# Mutating a nanobody against a SnoaL-like domain protein

The target was a SnoaL-like domain protein from an unclassified Amycolatopsis: METVAEQFNARINAHDLTGLGRLMSDDHRFVDTGGNVVAGKRACLAAWSEFFVAFPEYRNVVDSVTTEGSRISITGHSICPGHPALEGPARWTAVISADELVAEWHVQQG

The starting binder was a nanobody (VHH): QVQLVETGGGLVQPGGSLRLSCTASGFTGKFLYMTWYRQAPGKQRELVAVILTKNDDTNYTDSVRGRFTISRDNTKNMVYLQMNSLKPEDTAVYYCNVEWSESWGQGTQVTVSS

The two are predicted to dock like this:
Amino acid sequence: METVAEQFNARINAHDLTGLGRLMSDDHRFVDTGGNVVAGKRACLAAWSEFFVAFPEYRNVVDSVTTEGSRISITGHSICPGHPALEGPARWTAVISADELVAEWHVQQG
Amino acid sequence: QVQLVETGGGLVQPGGSLRLSCTASGFTGKFLYMTWYRQAPGKQRELVAVILTKNDDTNYTDSVRGRFTISRDNTKNMVYLQMNSLKPEDTAVYYCNVEWSESWGQGTQVTVSS
Repeated sequence: METVAEQFNARINAHDLTGLGRLMSDDHRFVDTGGNVVAGKRACLAAWSEFFVAFPEYRNVVDSVTTEGSRISITGHSICPGHPALEGPARWTAVISADELVAEWHVQQG
Repeated sequence: QVQLVETGGGLVQPGGSLRLSCTASGFTGKFLYMTWYRQAPGKQRELVAVILTKNDDTNYTDSVRGRFTISRDNTKNMVYLQMNSLKPEDTAVYYCNVEWSESWGQGTQVTVSS
């Protein structure tokens, strides 16, 4: 069975805004590699929508998954043909709420 | 609060060229990318071009590929859109934006007609 963090990443790879929304808590936060924070489910979905339009071939490849308490960490790398600035090793950390939703999705360079 | 100011629009004949400029201010972080959008009357705002700030890689919507070029000047926090071989369907208000910003400028009108 996939963790909820792996399910979230699968929705990113599918560019599935509805599926992402179902996995987000209402107070969901996105933290990018520069430390910029997008707060709120609605704002995060708008940001993902823009990103999917801009980079339709972007996807994340999972190498390993580690769970520690309410935090699930995924290591792997990103692929986006023609856009090497978006490619390379990465770590994604999901903070999981008590009702099994993603409260925070944090992206770090690996 | 991010502020965006677009300039450079105007009236041109089909086949003509325009260069749009955008100044972005009021931010403290680095942006992953900067964008140009456009909105024609009665239509939704659509992405035109994007530039990644790390290495200046670009992407374009299919209808403008080969005709439009996005570029930037990091020293002035400016992004540009060079528009060549303009067509009547390029008529729209053009907006710039930066990653994740929900603030929008007033835009700049581009009108292409004979």

Residues are numbered sequentially along each chain, not by an antibody scheme. All structures and binding effects described here came from computation, and none was measured.

The site centred on a target helix carrying A47, E50, F51, V53 and A54, followed by loop residue F55. The nanobody's framework met this helix through Y37 and L47, while its Y33 (CDR1) and its V50 and L52 (CDR2) gathered around target F55. CDR2 also lay along the target's G82–L86 stretch. In CDR3, W100 rested against target F30, V38 and A47, and E99 sat near target D32.

Each mutant was made from, and compared with, the working design, meaning the best sequence found up to that point.

## N55S+D57W

The CDR2 mutant N55S+D57W ranked far worse than the starting nanobody, which remained the working design. Binder N55 had only grazed target P84 and A85, and binder D57 had been similarly loose against G82, H83 and P84. The mutant could not be placed reliably on the target. A bulky tryptophan may have crowded this loop, but the two mutations were not separated.

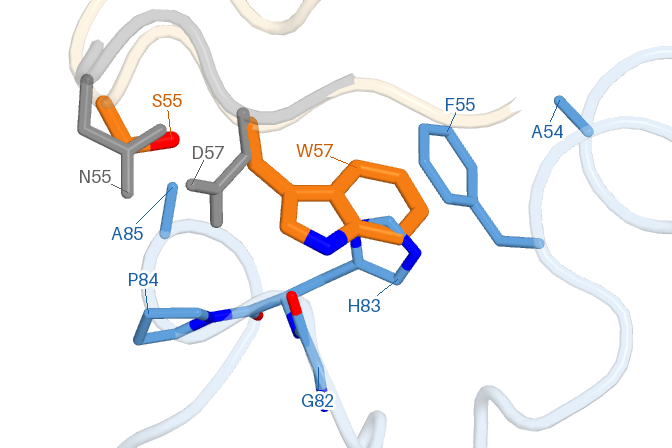
N55S+D57W overlaid on the earlier pose near target G82–A85, with old side chains gray, new ones orange and target residues blue. In every panel, a dashed line is a polar contact in that particular model; only those that persist from model to model count as bonds in the text.

## N55D+D56G+D57S

N55D+D56G+D57S ranked far better and became the working design. Light contacts gave way to hydrogen bonds: binder D55 bonded to the backbone of target A85 and packed against that residue, while binder S57 bonded to target H83. Position 56 had no lasting contact before or after, although glycine may have helped the loop turn.

Further away, binder Y33 gained a hydrogen bond to target E50, and binder L52 shifted from target A85 to H83. Aspartate is a good acceptor for backbone amides and serine can hydrogen-bond in little space, so both plausibly suited this loop.

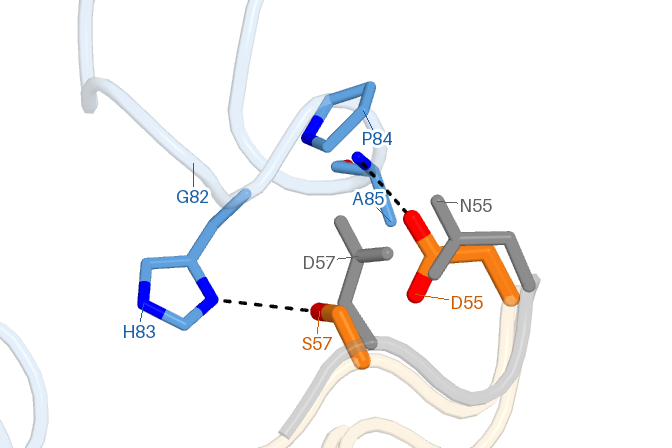
N55D and D57S beside target G82, H83, P84 and A85.

## Y33K+D55V+E102Y

Predicted binding was greatly reduced by Y33K+D55V+E102Y, and the mutant was dropped. Each replaced residue had a polar partner on the target: Y33 bonded to E50, D55 bonded to the A85 backbone, and E102 formed a salt bridge with R42. No dependable pose emerged, so any of these replacements could have been responsible.

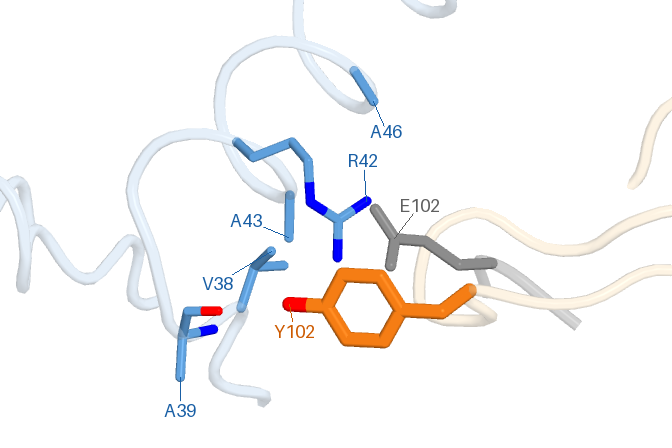
E102Y overlaid on the earlier pose near target R42, A43 and A46.

## T35L+V50L+N59Q

T35L+V50L+N59Q was a much poorer predicted binder and was set aside. Binder L50 kept valine's contacts with target A54 and F55, while L35 lost threonine's faint contact with target E50. The longer Q59 still touched target A54 but no longer hydrogen-bonded to its backbone.

Binder Y33 also lost its hold on target E50, and binder L32 left target L86. New contacts elsewhere apparently did not compensate, suggesting that the larger side chains had nudged the interface out of register.

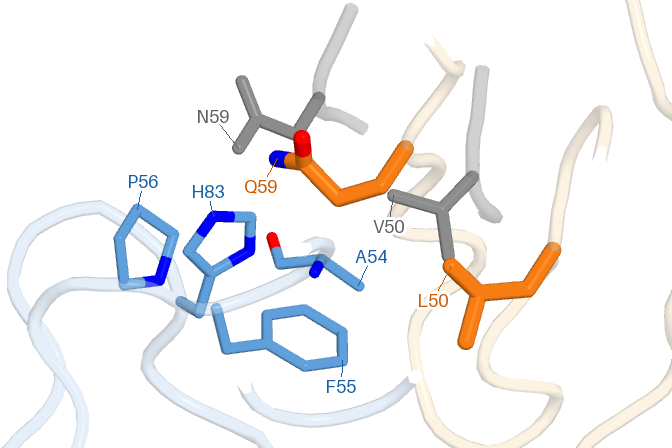
N59Q and V50L with target A54, F55, P56 and H83.

## G29H+N59A

G29H+N59A ranked far worse, leaving the working design in place. Binder H29 packed against target N36, which glycine had hardly reached, but A59 could not supply asparagine's hydrogen bond to the target A54 backbone. The bonds from binder Y33 to target E50 and from binder S57 to target H83 vanished too. Together with the previous mutant, this suggested that N59 helped position CDR2, although it was never changed alone.

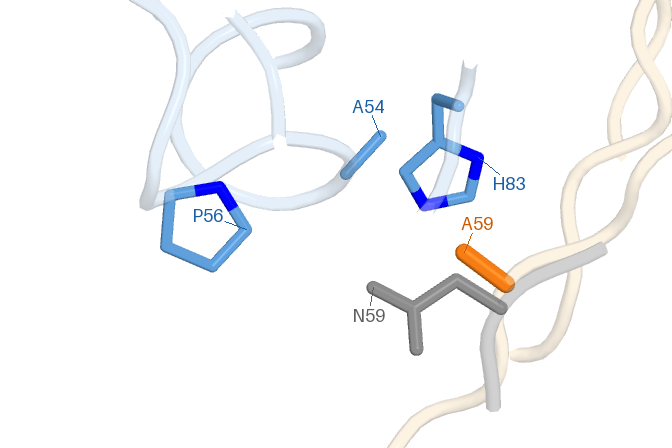
N59A near target A54, P56 and H83.

## L32F+Y33G+L52P

L32F+Y33G+L52P was predicted to weaken binding greatly and was discarded. Binder L32 had covered target L86, Y33 had engaged target E50 and F55, and L52 had lain against target F55, H83 and L86. There was no trustworthy pose to inspect. Glycine removes a whole side chain and proline restricts the backbone, so disruption of this largely hydrophobic cluster was a reasonable explanation.

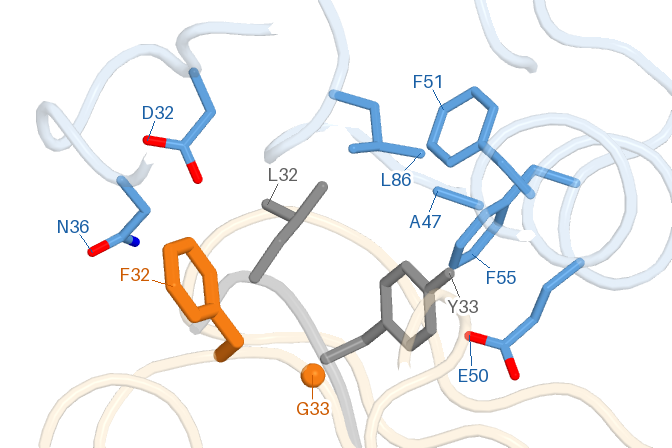
L32F and Y33G overlaid on the earlier pose near target E50, F51, F55 and L86.

## L52V+T58L+W100Q

The mutant L52V+T58L+W100Q ranked worse and was not kept. The shorter binder V52 still reached target F55 but lost H83 and L86. Binder Q100 retained contact with target V38 and A47, while giving up tryptophan's packing on F30 and its hydrogen bond to D32. Position 58 only brushed target H83 either way. Thinner packing at positions 52 and 100 probably contributed.

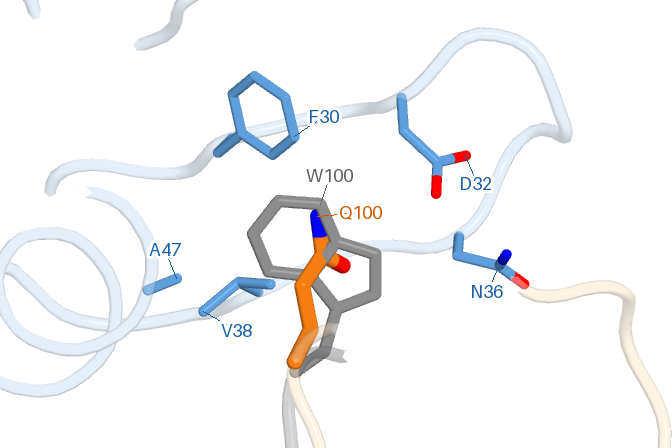
W100Q among target F30, D32, V38 and A47.

## D55N

On its own, D55N greatly reduced predicted binding, so aspartate stayed. Binder D55 had hydrogen-bonded to the target A85 backbone, whereas the mutant found no convincing placement. Asparagine is nearly the same size but neutral, which pointed to the carboxylate as the useful feature. The starting nanobody had adopted a pose with N55, however, so the penalty may have depended on the neighbouring G56 and S57.

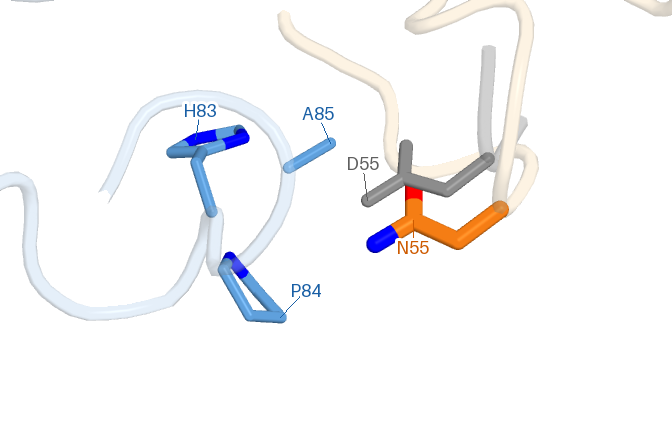
D55N beside target H83, P84 and A85.

## G29E+F31Y

G29E+F31Y improved predicted binding, and both CDR1 mutations were carried forward. Neither new side chain touched the target consistently. Before the change, binder G29 had only skimmed target N36 and F31 had made no stable contact. The salt bridge from binder E102 to target R42 was actually lost, so the contacts did not explain the gain.

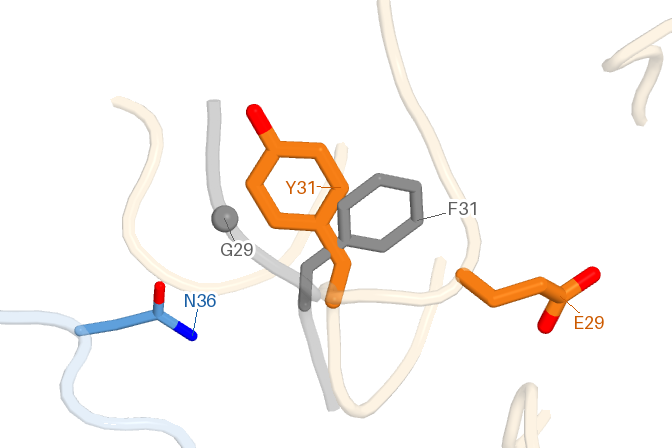
G29E+F31Y with target N36.

## D55F+E99N

With D55F+E99N, the nanobody ranked far worse, and neither mutation was retained. Phenylalanine could not reproduce the side-chain hydrogen bond from binder D55 to target A85, while E99N removed a negative charge near target D32. The mutant's pose was uncertain. Given the D55N result, position 55 was the likelier cause.

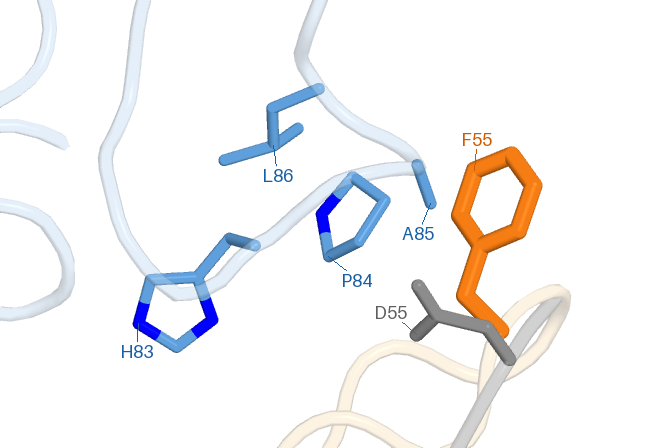
D55F overlaid on the earlier pose beside target H83–L86.

## V50M

The single mutation V50M gave a much poorer predicted binder and was rejected. Binder V50 had fitted against target A54 and F55, and with methionine no reliable complex was obtained. Hydrophobicity alone was evidently insufficient. The space may have favored a short, branched side chain, consistent with the earlier mutant containing V50L.

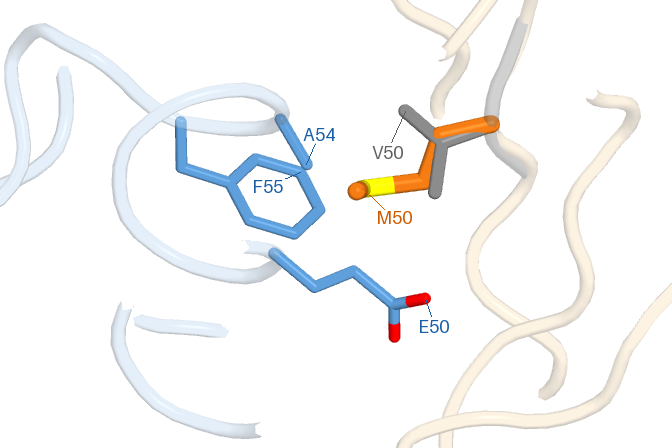
V50M overlaid on the earlier pose near target E50, A54 and F55.

## E99A

E99A was predicted to strengthen binding and entered the working design. Binder E99 had held its negative charge close to target D32. Alanine made only a glancing contact with target E50, and the salt bridge from binder E102 to target R42 returned. Relief of charge repulsion was the likely benefit. E99N had removed the same charge earlier, but D55F may have masked any advantage.

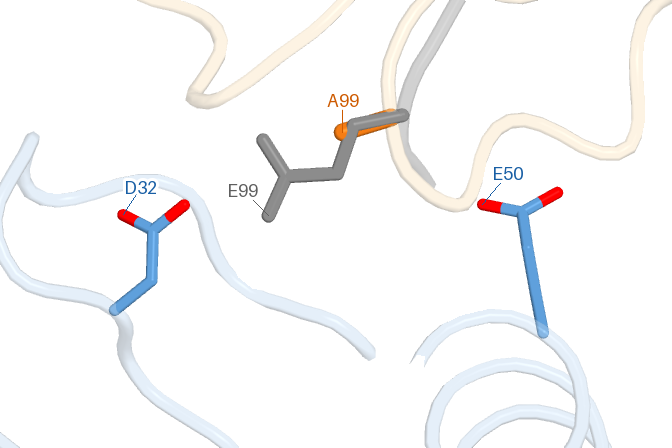
E99A with target D32 and E50.

## K30L+T35I+L52K

K30L+T35I+L52K ranked far worse and went no further. Binder K30 had bonded to target N36 through a backbone hydrogen bond, T35 had lacked a persistent contact, and L52 had packed on target F55 and L86. The mutant could not be positioned with confidence. Placing a charged lysine against those two hydrophobic residues was a plausible, though unisolated, cause.

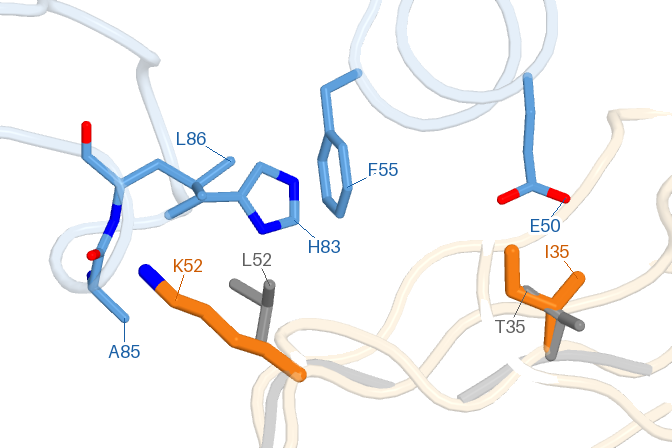
L52K and T35I overlaid on the earlier pose near target E50, F55 and L86.

## Y33I+L52V+T58L

Predicted binding fell sharply with Y33I+L52V+T58L, so the working design stood. No credible pose was found. Isoleucine lacked both the ring and the hydroxyl with which binder Y33 had packed on target F55 and bonded to E50. L52V+T58L had appeared earlier in a mutant that ranked worse but kept its pose, which cast suspicion on Y33I, although other residues also differed.

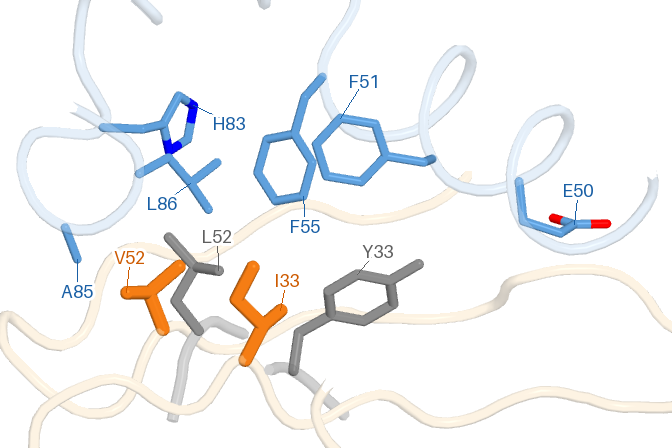
L52V and Y33I with target E50, F55, H83 and L86.

## T53I+W100Y

T53I+W100Y was a better predicted binder and became the working design. Binder Y100 preserved tryptophan's packing on target F30, D32, V38 and A47, though not on F51. It also made a hydrogen bond to target D32, which W100 had shown earlier but lacked by this stage, and a backbone hydrogen bond with target E50.

Binder position 53 had no steady contact as either residue, and binder Y31 lost a contact it had acquired with target N36. Tyrosine's combination of aromatic packing and hydrogen bonding could explain the gain, but an indirect contribution from I53 could not be excluded.

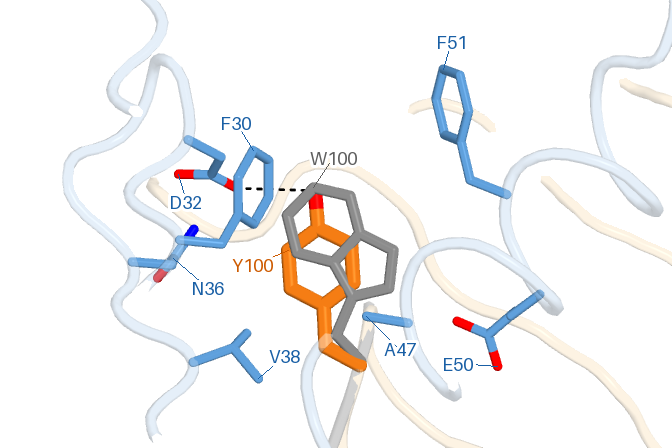
W100Y among target F30, D32, V38, A47, E50 and F51.

## K30R+Y33L

K30R+Y33L ranked far worse and was not adopted. Binder K30 had packed against target N36 and shared a backbone hydrogen bond with it, while Y33 had engaged target E50 and F55. The mutant had no well-defined pose. Since arginine preserved the positive charge whereas leucine removed the ring and hydroxyl, Y33L seemed the more damaging mutation.

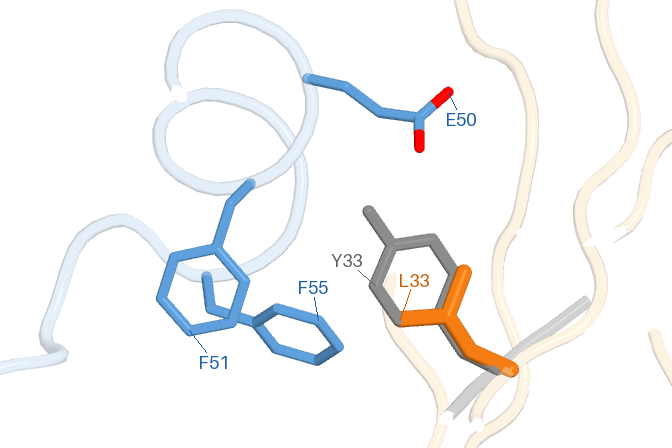
Y33L overlaid on the earlier pose near target E50, F51 and F55.

## The final design

The best design overall carried G29E+F31Y+T53I+N55D+D56G+D57S+E99A+W100Y: QVQLVETGGGLVQPGGSLRLSCTASGFTEKYLYMTWYRQAPGKQRELVAVILIKDGSTNYTDSVRGRFTISRDNTKNMVYLQMNSLKPEDTAVYYCNVAYSESWGQGTQVTVSS

It ranked far better than the starting nanobody, and its interface was predicted with confidence.

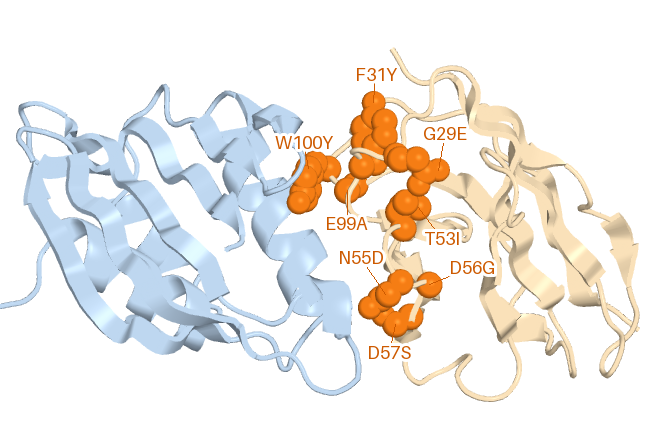
The final complex, with the target pale blue, the binder pale orange and side chains that differ from the start as orange spheres.

## What this target wants from a binder

The predictions favored a closely fitted hydrophobic centre around target F55 and L86, supplied by binder L32, Y33, V50 and L52. Position 50 seemed to need compact valine, and position 52 the nonpolar reach of leucine. Tyrosine at 33 added a hydrogen bond to target E50. Every mutant replacing it ranked far worse, although each carried other mutations. Framework Y37 and L47 supported this centre but were never varied.

Around it, the predictions favored short polar side chains in CDR2: D55 for the target A85 backbone, S57 for target H83 and N59 for the target A54 backbone. In CDR3 they favored a small neutral residue at 99 and an aromatic residue able to hydrogen-bond at 100, with E102 available to pair with target R42.

The changes to avoid, on this computed evidence, were a negative charge beside target D32, loss of the binder's D55 carboxylate and a longer side chain at position 50. Replacing binder Y33 or N59, or putting lysine, proline or valine at 52, also looked unfavorable, though only mutants with several changes supported this.